# Shaping an antibody interface against molybdopterin synthase

The target is the catalytic subunit of molybdopterin synthase: MIDNWLREIKENPQSKSAGMILIHNGIVRETSKDGKPVKGMKLSYDAKKLNEIIHDIKTKQGIVDVRVWINEGELKVGDDIMIVLVAGRLRTDVFPALQELVGKIKNEVVNEEEIF

The starting binder is an antibody Fv with heavy and light variable domains: VH: EVQLQESGPSLVKPSQTLSLTCSVTGDSHGIVIWSWIRKFPGNKLEYMGYITLNGKTLYHPSLKSRISITRDTSKNQYYLQLNSVTTEDTATYYCASFLGPVWGAGTTVTVSS VL: DIVLTQSPATLSVTPGDSVSLSCRASQSVSDELHWYQQKSHESPRLLIKYASRRVSGIPSRFSGSGSGTDFTLSINSVETEDFGMYFCQQDYGDDDTFGGGTKLEIK

The site centers on a target helix running through Ala47, Lys48, Leu50, Asn51, Glu52, His55 and Asp56. Beside it lie strands carrying Tyr45 and Asp65 to Ile70, a loop with Glu72, and Glu8 on another helix. Residues are numbered sequentially along each chain, without an antibody numbering scheme.

All structures and binding outcomes here are computational predictions from a model, not measurements. Each variant is compared with the parent sequence, meaning the best design up to that point.

## The CDR2 loops and heavy CDR3

What does light R53K do? It scores level with the parent sequence, which stays in place. Neither arginine nor lysine holds a steady target contact here, and the swap preserves the positive charge.

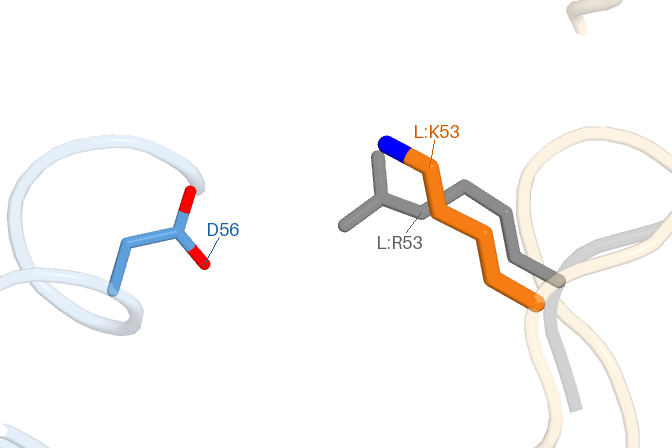
Light R53K near target Asp56, with the old side chain in gray, the new one in orange and the target in blue. Only one of the repeated predictions is pictured each time, with dashes for its possible hydrogen bonds; a bond that most other predictions lack is treated as absent in the text.

How does heavy L53N + heavy L99P + light L33F fare? This variant scores below the parent sequence and is dropped. Heavy Asn53 hydrogen-bonds to the backbone of target Val68, which leucine only grazed. Heavy Pro99 brushes target Asn51 where leucine brushed Glu52, and light position 33 stays out of contact. Heavy Lys56 gains a backbone bond to target Tyr45, but heavy Val32 loses its packing against target Ala47. Extra hydrogen bonds evidently do not guarantee a gain.

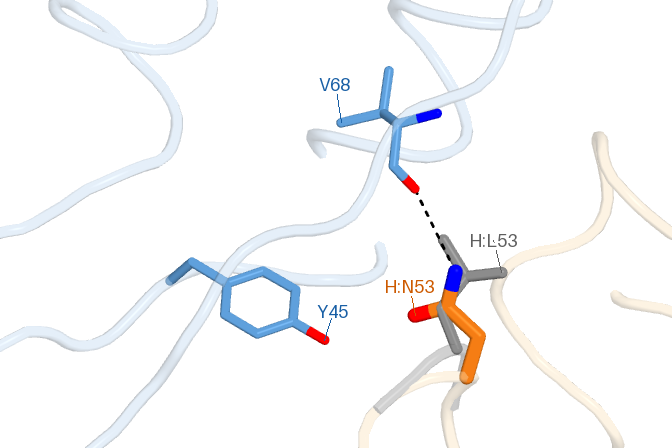
Heavy L53N beside target Tyr45 and Val68.

What happens with heavy F98R? It scores far below the parent sequence. Heavy Phe98 lies against target Lys48 and Asn51, with a backbone hydrogen bond to the latter. With arginine, the model cannot place the antibody reliably. Losing the flat ring probably costs packing, and a positive charge beside the target lysine may add to the trouble.

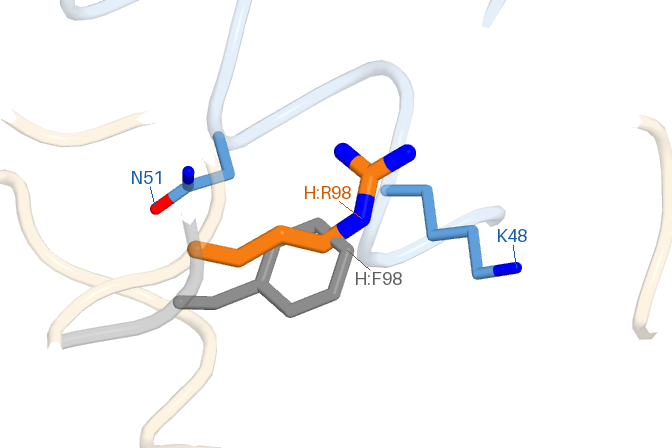
Heavy F98R with target Lys48 and Asn51.

What about heavy D27R + heavy N54Y + light R53S? The variant lands far below the parent sequence, with no dependable binding geometry. Heavy Asp27 sits near the like-charged target Asp65, so arginine looks reasonable on paper. However, the variant also replaces heavy Asn54, which rests on target Tyr45 and bonds to the backbone of Ile70. Light Arg53 has no stable contact to lose. The responsible swap cannot be singled out.

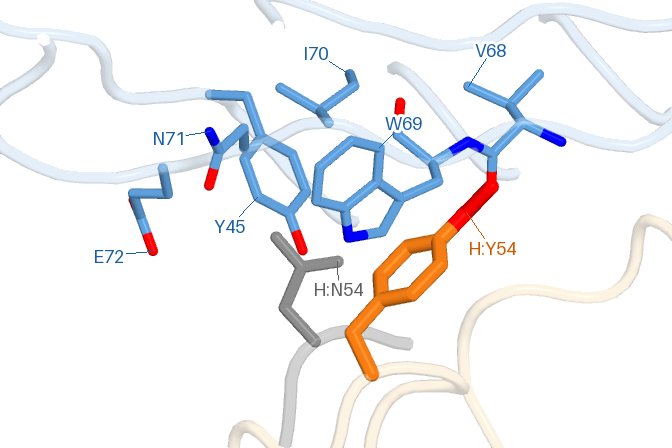
Heavy N54Y among target Tyr45, Ile70 and Glu72.

How does heavy F98T compare? It scores far below the parent sequence, again with an uncertain pose. Threonine is uncharged, so repulsion cannot explain both results at this position. The likelier common cause is losing the ring that covers target Lys48 and Asn51.

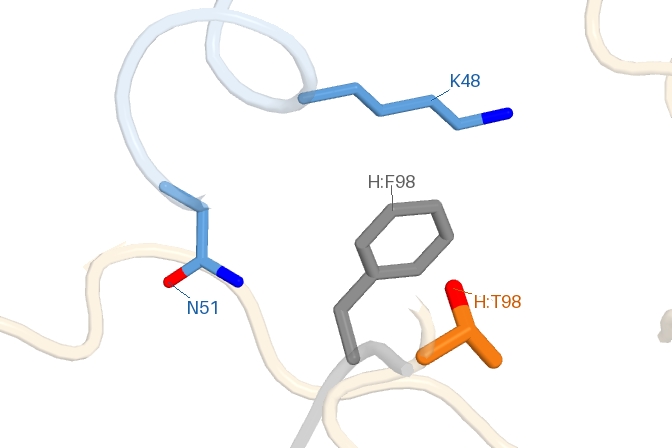
Heavy F98T next to target Lys48 and Asn51.

Does heavy N54F + light G93S change the picture? It scores about even with the parent sequence and is not kept. Heavy Phe54 gives up the bond to target Ile70 but spreads across Tyr45, Leu50, Val68 and Trp69. Heavy Thr52 gains a hydrogen bond to target Tyr45, while heavy Val32 loses its packing on target Ala47. Light Ser93 only skims target Lys48, where glycine made a backbone bond. Gains and losses may cancel, but a ring can fit at heavy position 54.

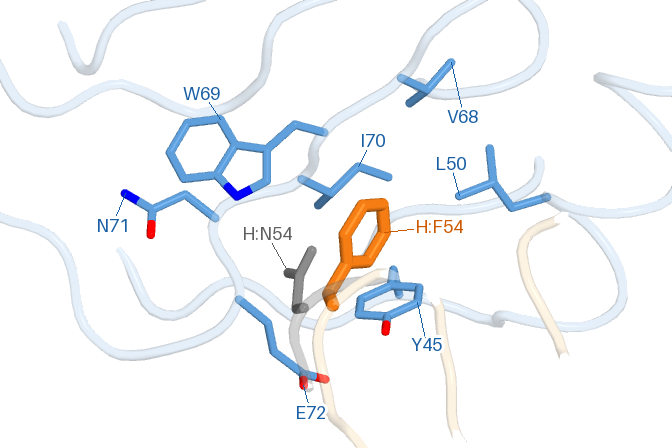
Heavy N54F with target Tyr45, Leu50, Val68 and Trp69.

## The target helix and its acidic side

What comes of heavy V32Y + heavy Y50K + light Y50F? The variant scores far below the parent sequence, and its placement is unresolved. Heavy Val32 nestles against target Ala47, Leu50 and Asn51, a space tyrosine may overfill. Heavy Lys50 introduces a positive charge where tyrosine grazed target Lys48, and light position 50 loses the hydroxyl from a ring resting on target Glu52. Any of these could contribute.

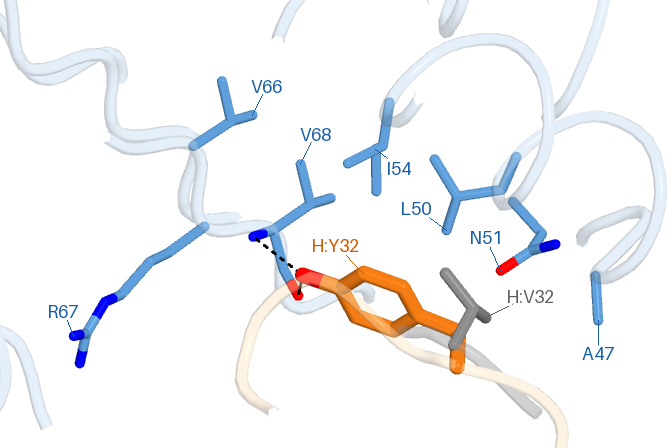
Heavy V32Y facing target Ala47, Leu50 and Asn51.

And light Y50S alone? It scores below the parent sequence. Light Tyr50 leans on target Glu52, whereas serine makes no lasting contact. The ring's reach seems useful, since even a charged residue like glutamate offers carbon atoms to pack against.

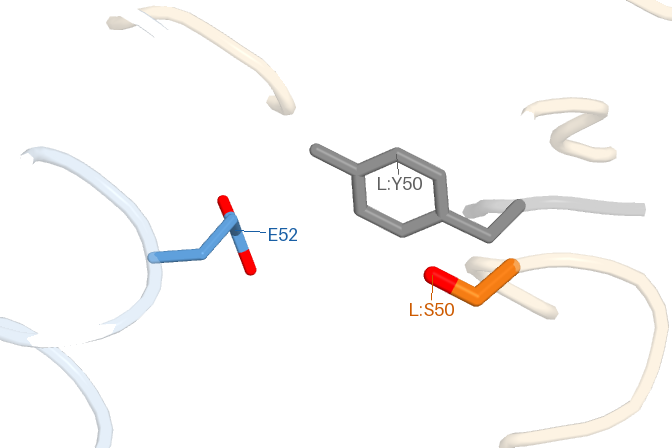
Light Y50S near target Glu52.

Where does heavy D27W + light K49D + light R53N land? It falls far below the parent sequence, with no trustworthy pose. Light Lys49, a framework residue, forms a salt bridge with target Glu52, so aspartate would turn attraction into repulsion. That is a plausible cause, though the bulky heavy Trp27 near target Asp65 and the loss of light Arg53's charge are not tested separately.

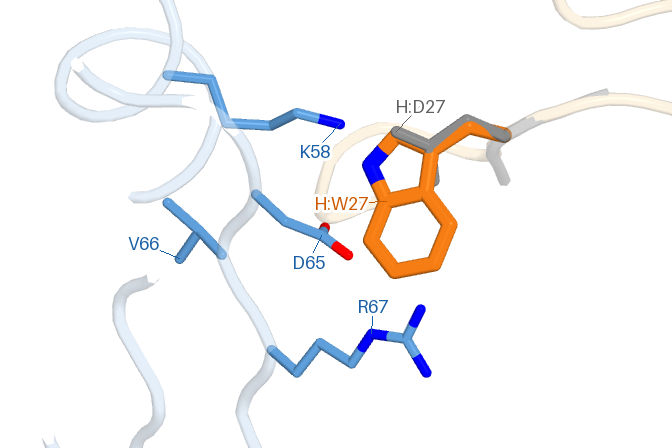
Heavy D27W laid onto the parent's pose, near target Lys58, Asp65 and Arg67.

## Around target Tyr45 and Lys48

What does heavy N54S do? It scores above the parent sequence and takes its place. Serine keeps the packing on target Tyr45 and trades the Ile70 backbone bond for hydrogen bonds to Tyr45 and Glu72. Its short hydroxyl side chain seems well placed for these partners. The interface shifts elsewhere too: heavy Lys56 settles against target Glu72, and light Arg53 forms a salt bridge with target Asp56. Backbone bonds from heavy Val32 to target Asn51 and from light Gly93 to target Lys48 are lost.

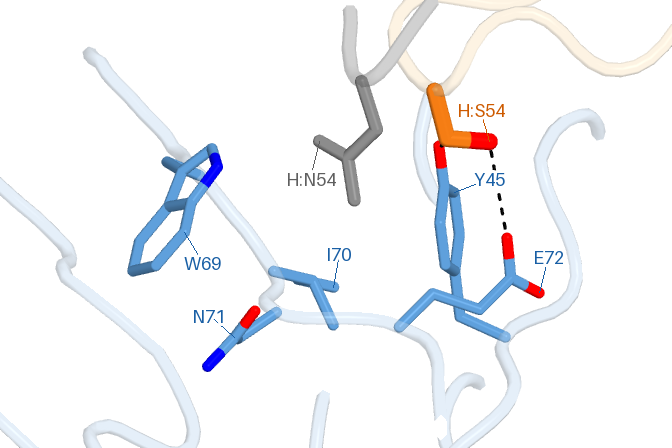
Heavy N54S with target Tyr45, Ile70 and Glu72.

Does light S30K matter? It scores much the same as the new parent sequence and is left behind. Neither residue engages the target, so the added charge has no evident partner.

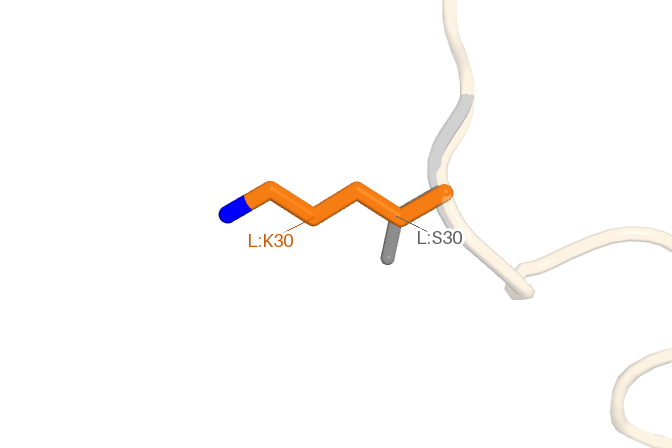
Light S30K, with no target residue close enough to draw.

How does heavy F98Q + light D96W perform? It scores far below the parent sequence. Heavy Gln98 makes a backbone bond to target Asn51 but loses the ring's packing. Light Trp96 rests against target Lys48 in place of aspartate's salt bridge. Light Glu32 picks up a bridge to that lysine, yet heavy Tyr50 and Leu99 lose their packing on target Lys48 and Glu52, respectively. The drop fits the earlier Phe98 swaps, although the light swap may share responsibility.

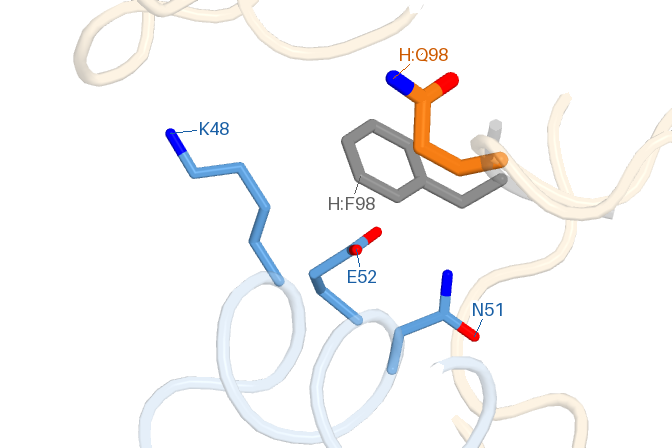
Heavy F98Q alongside target Lys48, Asn51 and Glu52.

What about heavy K56R + light D91A? This variant scores above the parent sequence, and both swaps carry forward. Heavy Arg56 keeps the salt bridge and packing with target Glu72 and adds a hydrogen bond to the backbone of Tyr45. Arginine's branched tip can serve several partners at once, which may explain the gain. Light Ala91 retains the packing and backbone bond with target Lys48, so those contacts do not need aspartate. Heavy Thr52 also bonds to target Tyr45, and light Gly93 recovers its bond to target Lys48.

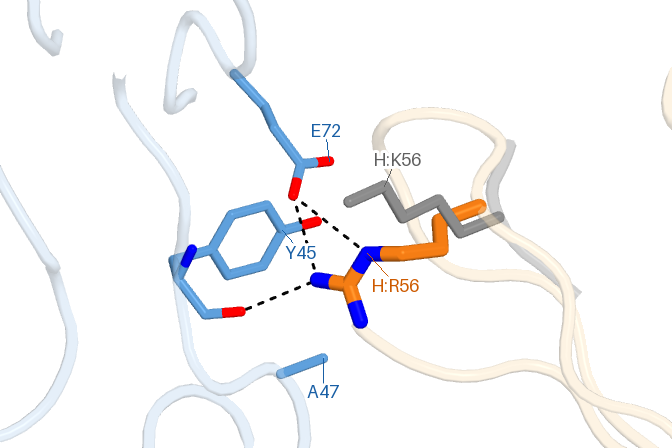
Heavy K56R with target Tyr45, Ala47 and Glu72.

What follows from heavy L53F + heavy P101Y + light G93K? It scores above the parent sequence and replaces it. Heavy Phe53 presses against target Tyr45 and Leu50, which leucine hardly reached. Heavy Tyr101 hydrogen-bonds to target Glu52 and packs against Glu52 and His55, where proline had no stable contact. Light Lys93 preserves the backbone bond to target Lys48.

Elsewhere, heavy Val32 regains its bond to target Asn51, while heavy Phe98 loses its own and adds packing on target Glu52. The light Lys49 bridge to target Glu52 and a backbone bond between heavy Ser54 and target Tyr45 also go. The two new rings probably help by filling underused space, though neither is tested alone.

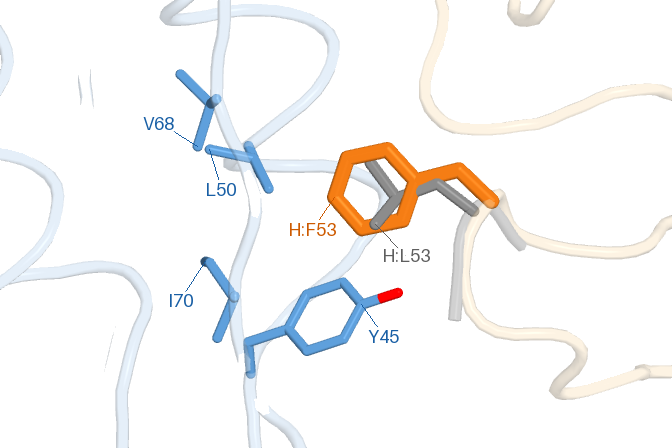
Heavy L53F beside target Tyr45, Leu50 and Val68.

## Light CDR1 and CDR3

Does light D31N + light D95H make a difference? It scores on a par with the parent sequence and is not adopted. Light position 31 stays out of contact, and light His95 loses only a glancing touch with target Lys48. Heavy Phe53 adds packing on target Val68, with no clear benefit.

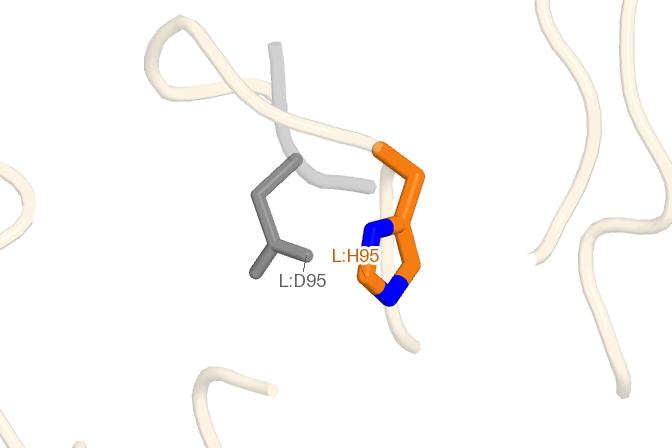
Light D95H, with no target residue within drawing range.

How does light E32S + light Y92D + light D96E fare? It scores about level with the parent sequence, which is retained. Light positions 32 and 92 have no steady contacts before or after, and light Glu96 maintains the salt bridge with target Lys48, suggesting either acid can serve. Heavy Leu99 loses its packing on target Glu52 at no obvious cost.

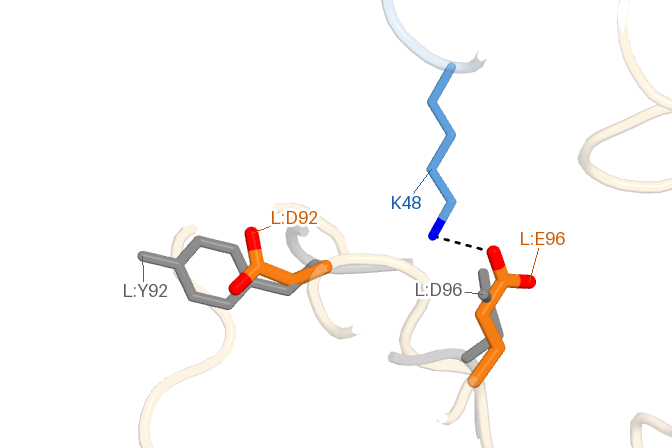
Light D96E and Y92D near target Lys48.

## The whole interface

The best design combines heavy L53F + N54S + K56R + P101Y with light D91A + G93K. It scores far above the start, and its predicted interface is confident.

Its sequence is: VH: EVQLQESGPSLVKPSQTLSLTCSVTGDSHGIVIWSWIRKFPGNKLEYMGYITFSGRTLYHPSLKSRISITRDTSKNQYYLQLNSVTTEDTATYYCASFLGYVWGAGTTVTVSS VL: DIVLTQSPATLSVTPGDSVSLSCRASQSVSDELHWYQQKSHESPRLLIKYASRRVSGIPSRFSGSGSGTDFTLSINSVETEDFGMYFCQQAYKDDDTFGGGTKLEIK

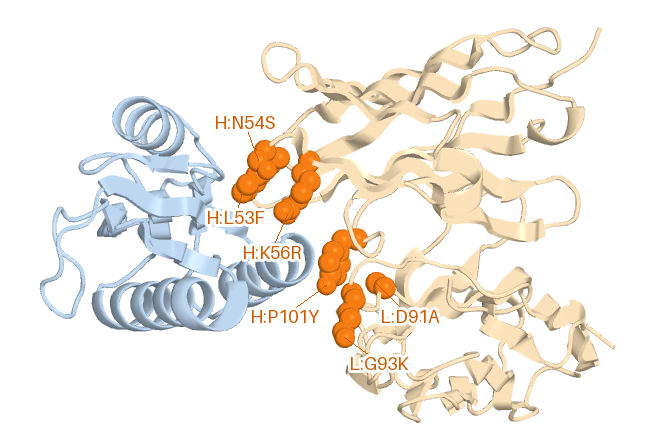
The final complex, with the target in pale blue, the binder in pale orange and side chains that differ from the start as orange spheres.

Along the target helix, the predictions favor aromatic packing. Heavy Phe98 has the strongest support, covering target Lys48, Asn51 and Glu52. Light Tyr50 and heavy Tyr101 also meet target Glu52, while the compact heavy Val32 and Ile33 sit against target Ala47 and its neighbors.

Around target Tyr45, the favored arrangement is a ring at heavy 53, a small hydroxyl at heavy 54 and an arginine at heavy 56, the latter two also reaching target Glu72. Complementary charges complete the modelled interface: an acid at light 96 meets target Lys48, and light Lys49 and Arg53 meet target Asp56. Heavy His29 hydrogen-bonds to target Glu8 and Arg67 in both the starting and final designs, though it is never varied.

The predictions argue against replacing heavy Phe98 with a polar or charged residue, or shrinking light Tyr50. More tentatively, since the evidence comes from combined swaps, they disfavor bulk at heavy 32 and an acid at light 49. Swaps at positions that never reach the target offer little predicted gain unless they create a contact.